User: The target is a PadR N-terminal domain-containing transcription regulator from Bacillota.

Target sequence: MDEKLRKTYLPMTETAFYILLSLIEPRHGYAIIENVAGMTKNRIKLGPGTIYGSLSKMSKDGLIQIIQEESNRKIYQITETGKEILHLEKTRIEELYRNTRGI

Starting nanobody sequence: QVQLQESGGGLVQPGGSLRLSCAASGFTFSKSSMYWVRQAPEKGLEWVSTIFLDPSMTYYKDSVKGRFTVSRDNAKNTLYLQMNSLKPEDAAQYYCAKFDPSKRGGGLTGGILDYRGQGTQVTVSS

The two are predicted to dock like this:
């Protein structure tokens, strides 16, 4: 894992985390918005500007990739690097959870 | 150097089956996500399937779900695509592909994966 990527993405913002998690399955931008809203029971409703900026940055950093263009829409999917970042973030979240034991 | 070689294509009748293979060399196959893509005449490349390092993590284009199965044998450095219930619209040149994690940024034009083989032709005739 590139140390620069660790510093950039750990800890992840909640928005970045759910976008990346949503892209384990291939999706275009609207489908990502719907999936994140579904996973969070409408707590997180992504705007177009937010999703656009996040997809552009994560793609440039190699966490996701475009696997197909379809009628001016791009279909994204997580890379192995992106999955590694998710796993590291999951480990961080598990540590936080463990340290709340007894509350 | 990365080398990918597809085989197993051919002519089948609608409803028939084929098993494609992709022999891989020049990289650590077991540490690479692998993809199947296809191209029909006068059409662009179309993503068909993804398999991750965990072979149970498989994903498919909607139109092939339930009919196609991607798998990998890391000991043989080989990727497979089992195609059942073939339809005329599945006729295409099929390629296995991989993404190069060292090539990032603007290389996303046309949704192109970084490496693919020469392909193997699947023809479905009624």
């Amino acid at each position: 894992m590139d140390e620069k990527l660790r510093k950039t993405y750990l800890p992840m913002t909640e928005t970045a985390f759910y976008i990346l998690l949503s892209l384990i399955e291939p999706r275009h931008g609207y489908a990502i918005i719907e999936n994140v809203a579904g996973m969070t029971k409408n707590r997180i409703k992504l705007g177009p500007g937010t999703i656009y900026g996040s997809l552009s940055k994560m793609s440039k950093d190699g966490l996701i990739q475009i696997i197909q263009e379809e009628s001016n829409r791009k279909i994204y999917q997580i890379t192995e690097t992106g999955k590694e970042i998710l796993h590291l973030e999951k480990t961080r979240i598990e540590e936080l959870y463990r340290n709340t034991r007894g509350i | 150097q990365v080398q990918l070689q597809e085989s197993g294509g051919g002519l089948v009748q609608p409803g028939g089956s084929l098993r494609l293979s992709c022999a891989a060399s020049g990289f650590t196959f077991s540490k690479s996500s692998m993809y199947w893509v296809r191209q029909a005449p006068e059409k662009g490349l179309e993503w068909v399937s993804t398999i991750f390092l965990d072979p149970s993590m498989t994903y498919y284009k909607d139109s092939v779900k339930g009919r196609f199965t991607v798998s990998r044998d890391n000991a043989k450095n080989t990727l497979y695509l089992q195609m059942n219930s073939l339809k005329p619209e599945d006729a295409a040149q099929y390629y296995c592909a991989k993404f190069d994690p060292s090539k990032r940024g603007g290389g996303l034009t046309g949704g192109i994966l970084d490496y693919r083989g020469q392909g193997t032709q699947v023809t479905v005739s009624s």

Model: Every structure and binding outcome here is a prediction, with no experimental measurement behind it.

User: Take the starting nanobody as the reference, numbering each chain sequentially. If I edit its phenylalanine 99 to aspartate, does the mutant bind the target better or worse?

Model: Far worse; predicted binding drops sharply. Phe99, in CDR3, rests against target Gln65, whereas the mutant has no reliable bound position. A short, charged side chain probably cannot replace the ring's broad surface.

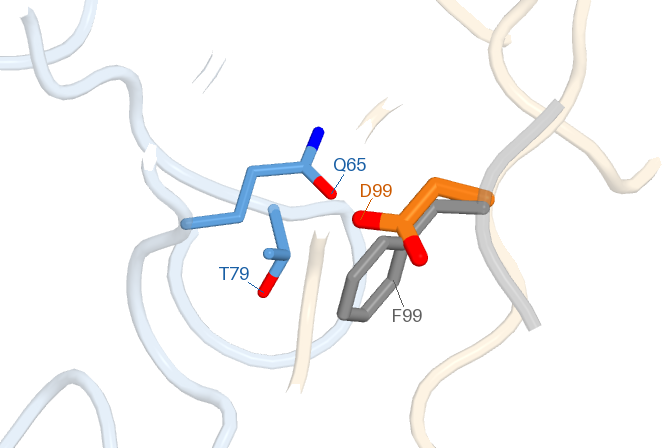
Phenylalanine 99 to aspartate, overlaid on the reference pose, with the old side chain gray, the new one orange, and target Gln65 and Thr79 blue. Throughout, dashed lines are the polar contacts of just the one model drawn; the text follows the consensus of the predictions, so the two can differ.

User: Which way does glycine 111 to arginine shift affinity?

Model: Steeply downward, by prediction. This CDR3 glycine grazes target residues Ile66 through Glu69, and with arginine the complex becomes uncertain. The loop, as it stands, may struggle to accommodate the bulk.

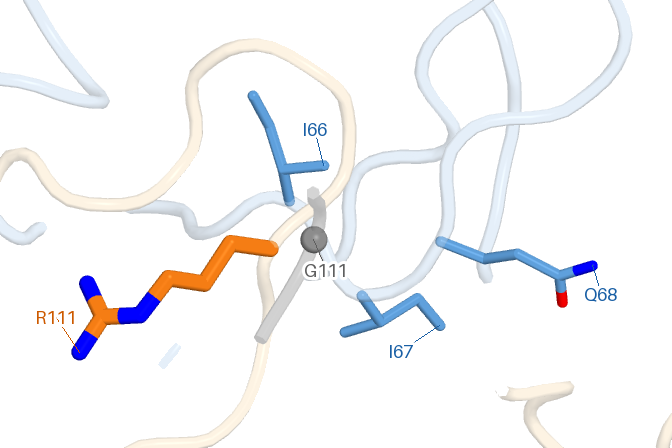
Glycine 111 to arginine, overlaid on the reference pose beside target Ile66, Ile67 and Gln68.

User: Classify glycine 110 to arginine with leucine 113 to threonine: enhancing, neutral or detrimental?

Model: Strongly detrimental to modelled binding. In CDR3, Gly110 only brushes target Glu69, and Leu113 has no lasting contact, yet the mutant cannot be placed reliably. Either edit might disturb the loop's shape.

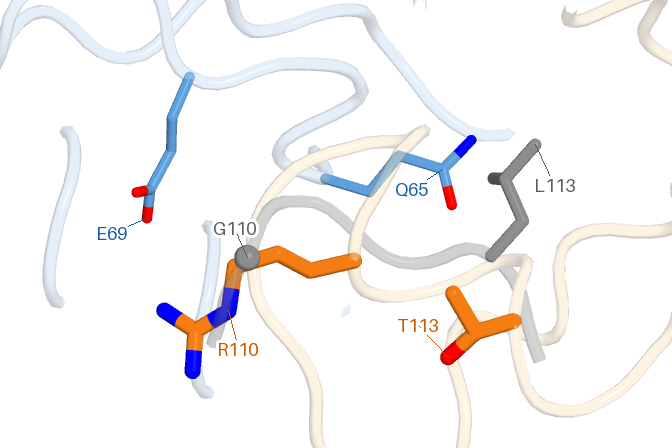
Glycine 110 to arginine and leucine 113 to threonine, overlaid on the reference pose near target Gln65 and Glu69.

User: Summarise the consequence of glycine 111 to arginine with leucine 113 to phenylalanine.

Model: Greatly enhanced predicted binding, making this mutant the reference. Phe113 lies against target Ile67, where leucine had no steady partner. Binder Arg104 also gains a salt bridge to target Asp2, and binder Ile112 meets target Gln68. Arg111 gives up glycine's faint contacts and was harmful alone, so the gain likely comes from the aromatic ring reaching a hydrophobic side chain.

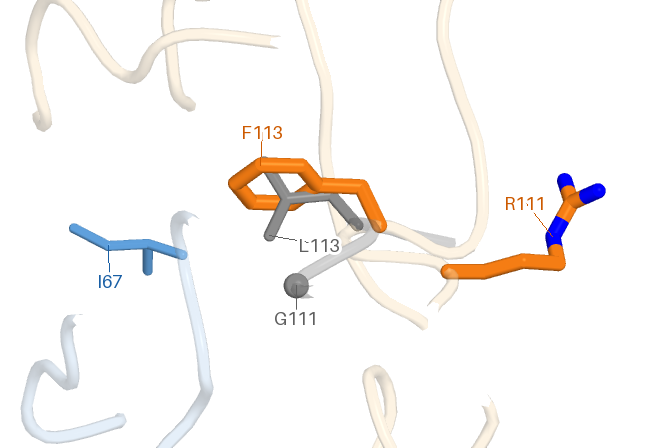
Glycine 111 to arginine and leucine 113 to phenylalanine near target Ile67, with the old binder overlaid on the new pose.

User: Does phenylalanine 52 to tryptophan with tyrosine 59 to glutamine give a better binder?

Model: No, it is predicted to be far worse. In CDR2, Phe52 sits among target Gln77, Ile78, Glu80 and Lys83, while Tyr59 covers target Ile24 and Glu25. The mutant has no convincing fit. Tryptophan may crowd its site, or glutamine may offer too little surface.

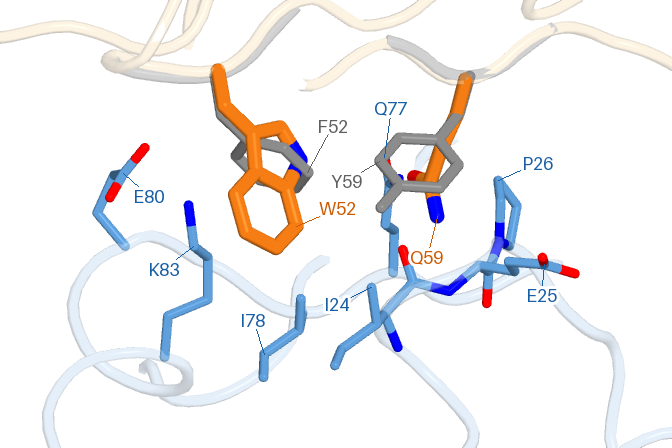
Phenylalanine 52 to tryptophan and tyrosine 59 to glutamine, overlaid on the reference pose near target Ile24, Glu25, Gln77 and Lys83.

User: I'm considering ordering phenylalanine 99 to leucine. Does it bind better or worse?

Model: Worse; expected binding drops. Leucine keeps the contact with target Gln65, but binder Ile112 loses target Gln68. The flat ring may support CDR3 in a way that a branched side chain does not.

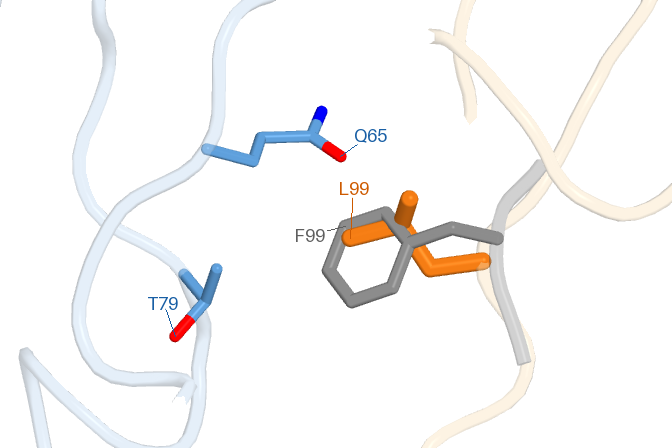
Phenylalanine 99 to leucine beside target Gln65 and Thr79.

User: Predict how phenylalanine 52 to alanine shifts affinity.

Model: Downward; computed affinity falls a long way. The ring's contacts with target Gln77, Ile78, Glu80 and Lys83 give way to an uncertain complex. A methyl group probably leaves too much of that patch uncovered.

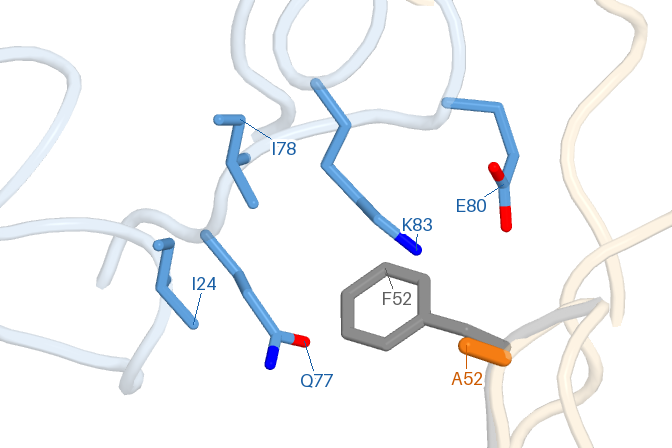
Phenylalanine 52 to alanine, overlaid on the reference pose among target Gln77, Ile78, Glu80 and Lys83.

User: How would you classify phenylalanine 99 to threonine with glycine 110 to asparagine?

Model: Strongly detrimental in the prediction. Thr99 only skims target Gln65, and binder position 110 has no stable contact before or after. Binder Arg104 loses its salt bridge to target Asp2 and its contact with target Asp61. Losing the ring is a plausible cause, though asparagine may contribute.

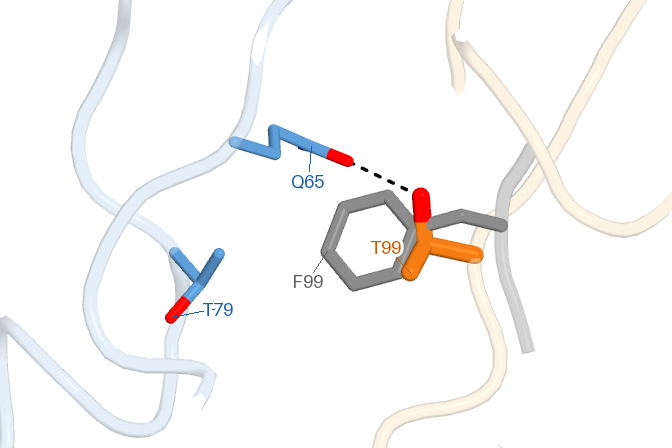
Phenylalanine 99 to threonine beside target Gln65 and Thr79.

User: Sum up phenylalanine 99 to tryptophan with glycine 106 to threonine.

Model: Much reduced predicted binding. In the reference, Phe99 leans on target Gln65, while binder Gly106, also in CDR3, has no regular partner. The mutant finds no dependable placement. The larger ring may fit poorly, or threonine may restrict the loop.

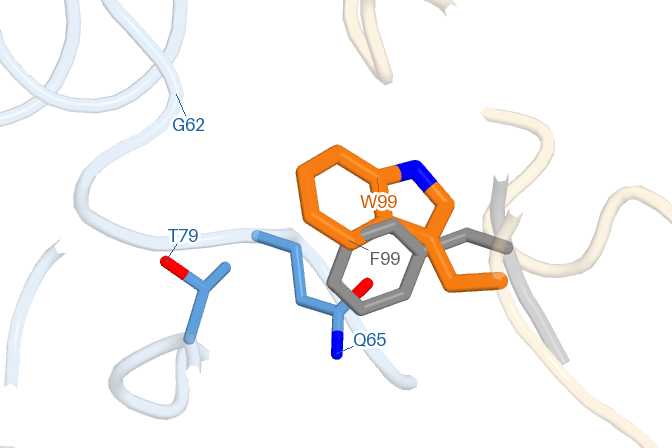
Phenylalanine 99 to tryptophan near target Gly62, Gln65 and Thr79.

User: Is the mutant with phenylalanine 52 to serine and glycine 106 to leucine the better binder?

Model: No, predicted far worse. Serine removes the ring lying against target Gln77, Ile78, Glu80 and Lys83, while leucine adds bulk where glycine had no lasting contact. No clear binding mode emerges. This resembles the result with alanine at 52, although either edit could be harmful.

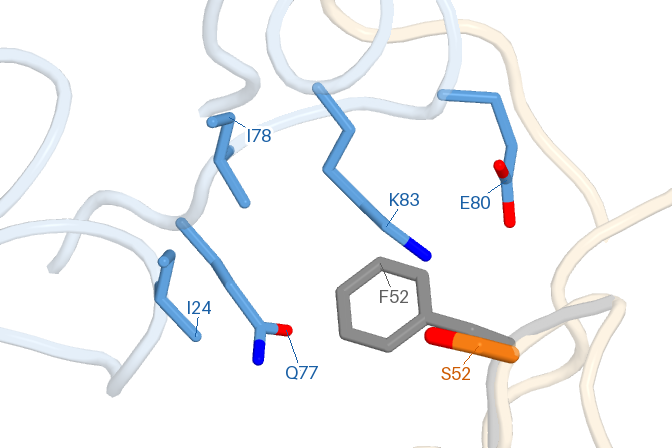
Phenylalanine 52 to serine, overlaid on the reference pose among target Gln77, Ile78, Glu80 and Lys83.

User: Would methionine 57 to glutamate bind better or worse than the reference?

Model: Far worse, as modelled. Met57, in CDR2, lies along target Lys83. Glutamate could in principle pair with that lysine, but the mutant's position on the target is unresolved. The contact probably depends on lysine's hydrocarbon stem, and target Glu80 may repel another acid.

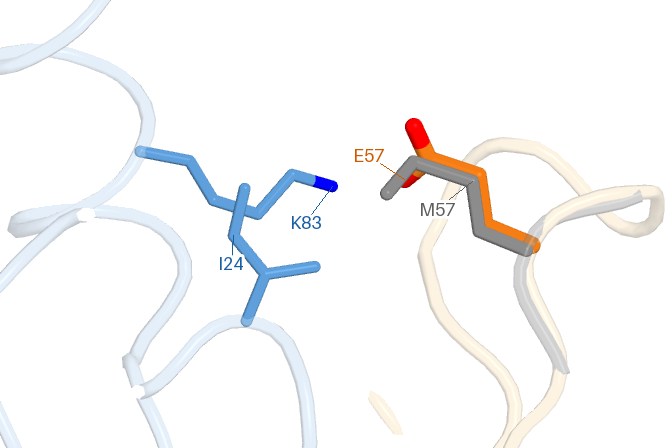
Methionine 57 to glutamate, overlaid on the reference pose near target Ile24 and Lys83.

User: In which direction does serine 33 to alanine move affinity?

Model: Upward; predicted affinity rises, and this becomes the reference. Ser33, in CDR1, hydrogen-bonds to target Glu80, which alanine hardly reaches. The contacts do not explain the gain. Perhaps that bond fails to repay the cost of stripping water from the hydroxyl.

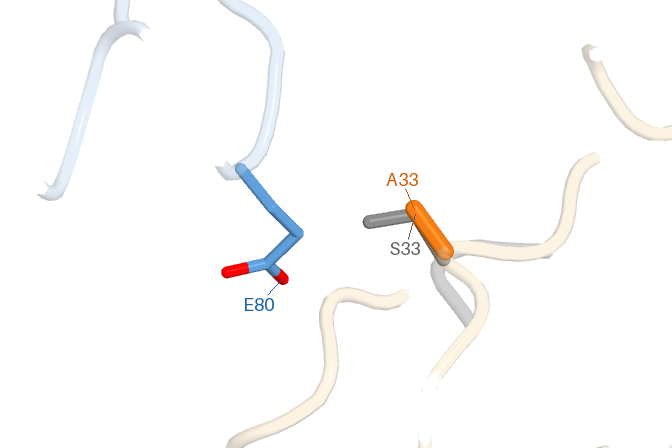
Serine 33 to alanine beside target Glu80.

User: Is isoleucine 112 to alanine enhancing, neutral or detrimental?

Model: Detrimental to computed affinity. Ile112, in CDR3, spans target Ile66, Ile67 and Gln68, while alanine retains only Ile67. The longer nonpolar side chain seems useful for covering this strand.

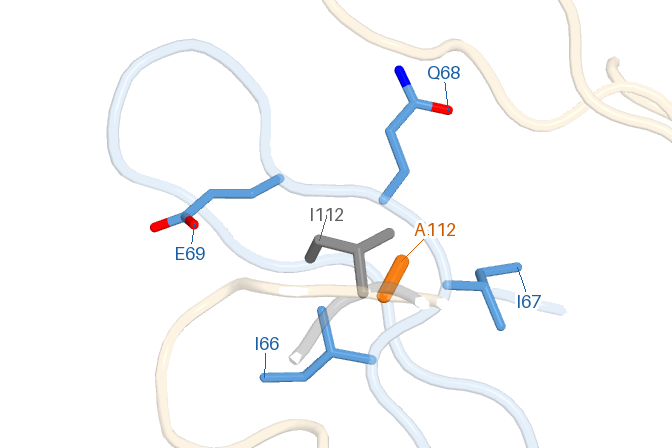
Isoleucine 112 to alanine beside target Ile66 through Glu69.

User: What is the consequence of leucine 53 to valine?

Model: Enhanced binding is predicted, so this mutant is now the reference. At this CDR2 position, both residues touch target Glu80 and hydrogen-bond to it through the backbone. Elsewhere, binder Leu108 gains contact with target Leu55. The local contacts offer no explanation, though the more compact valine may let the nanobody settle differently.

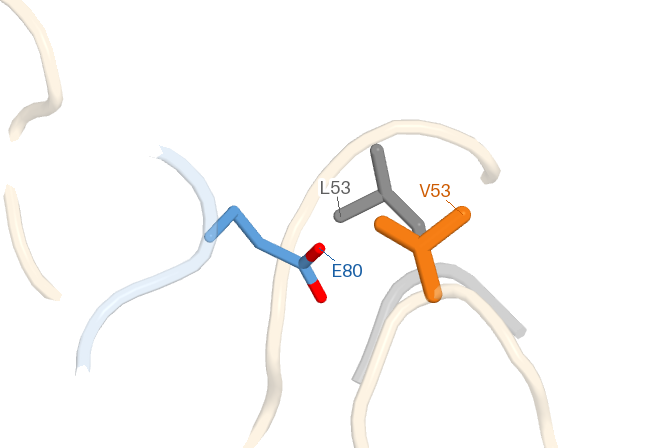
Leucine 53 to valine beside target Glu80.

User: On this reference, does phenylalanine 99 to leucine give the better binder?

Model: No, predicted worse. Phenylalanine contacts target Gln65 and Ile67; leucine keeps Gln65 but trades Ile67 for Thr79. Binder Tyr59 picks up target Pro26, while binder Ile112 again loses target Gln68. That repeated loss suggests the ring helps position CDR3.

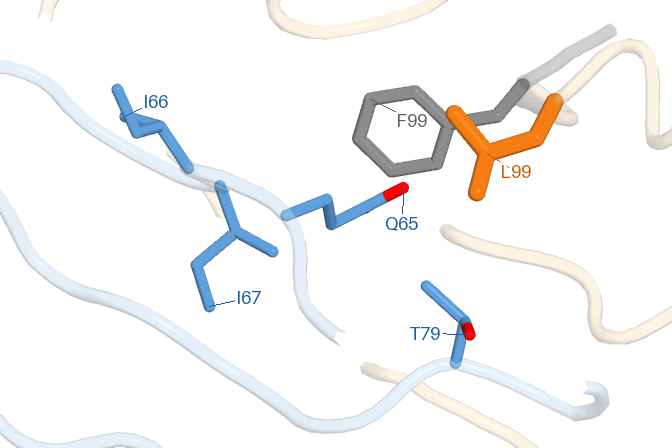
Phenylalanine 99 to leucine among target Gln65, Ile66, Ile67 and Thr79.

User: Should I expect better or worse binding from glycine 110 to tryptophan with phenylalanine 113 to asparagine?

Model: Much worse, by prediction. Phe113's contact with target Ile67 and Gly110's light touch on target Ile66 both disappear, and the nanobody shifts. Binder Gly105 and Gly107 lose their backbone hydrogen bonds to target Ser59, and binder Leu108 leaves target Tyr52. Removing the hydrophobic anchor, replacing the flexible glycine, or both may unseat CDR3.

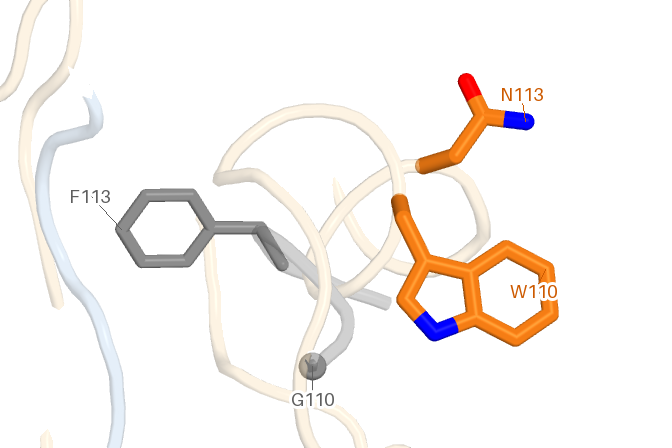
Phenylalanine 113 to asparagine and glycine 110 to tryptophan, with the old binder overlaid on the new pose and no target residue near enough to draw.

User: Which way does affinity go with tyrosine 59 to arginine and isoleucine 112 to tyrosine?

Model: Sharply downward in the prediction. Tyr59 rests on target Ile24 and Glu25, and Ile112 on target Ile66, Gln68 and Glu69, but the mutant yields no trustworthy complex. Arginine may be a poor substitute for the ring despite the nearby glutamate, or tyrosine may be too bulky at 112.

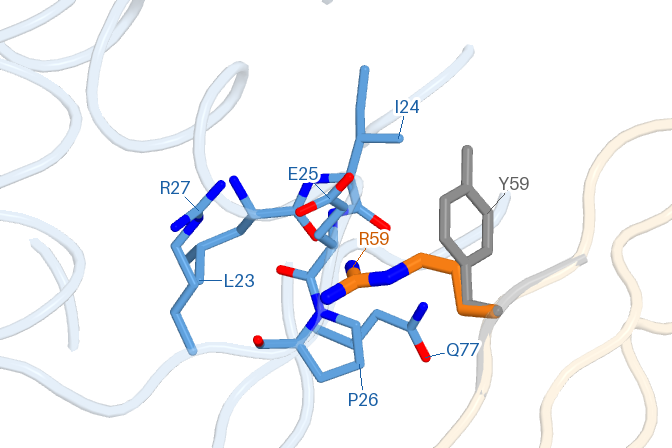
Tyrosine 59 to arginine, overlaid on the reference pose near target Ile24, Glu25, Pro26 and Arg27.

User: Which design ranks best overall?

Model: The current reference: QVQLQESGGGLVQPGGSLRLSCAASGFTFSKSAMYWVRQAPEKGLEWVSTIFVDPSMTYYKDSVKGRFTVSRDNAKNTLYLQMNSLKPEDAAQYYCAKFDPSKRGGGLTGRIFDYRGQGTQVTVSS

It carries serine 33 to alanine, leucine 53 to valine, glycine 111 to arginine and leucine 113 to phenylalanine. It is predicted to bind far better than the start, with a confidently modelled interface.

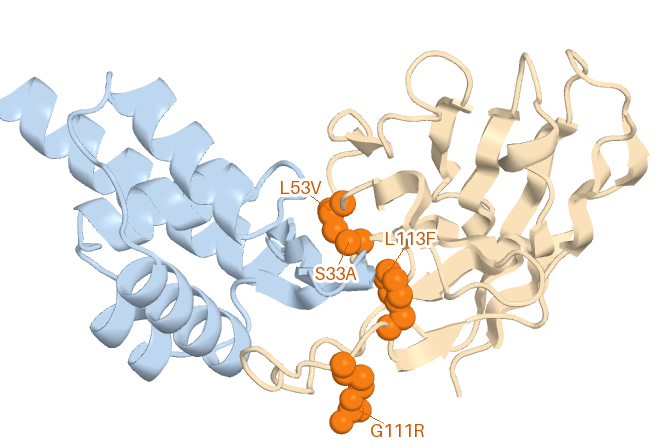
The final complex, with the target pale blue, the binder pale orange and the side chains that differ from the start as orange spheres.

User: What does this target want from a binder?

Model: The predictions favor well-fitted hydrophobic side chains over its strands. Binder Phe99, Ile112 and Phe113 cover target Gln65 through Glu69. Binder Phe52 covers the patch around target Ile78, with binder Met57 on target Lys83 and binder Tyr59 on target Ile24 and Glu25. Near target Glu80, compact nonpolar residues are preferred: alanine at 33 and valine at 53.

Other modelled contacts are untested by edits. Binder Trp47 meets target Pro26 and Ile67, binder Thr50 hydrogen-bonds to target Gln77, and binder Arg104 pairs with target Asp2 and Asp61. Binder Gly105, Gly107 and Leu108 engage the target helix bearing Tyr52 and Ser59.

The predictions disfavor shrinking binder positions 52, 99 or 112, putting an acid at 57 or 99, and introducing Arg111 without Phe113. Tryptophan at 52 or 99, polar residues at 113, and replacements for Tyr59, Gly106 or Gly110 also look risky, though that evidence comes only from paired edits.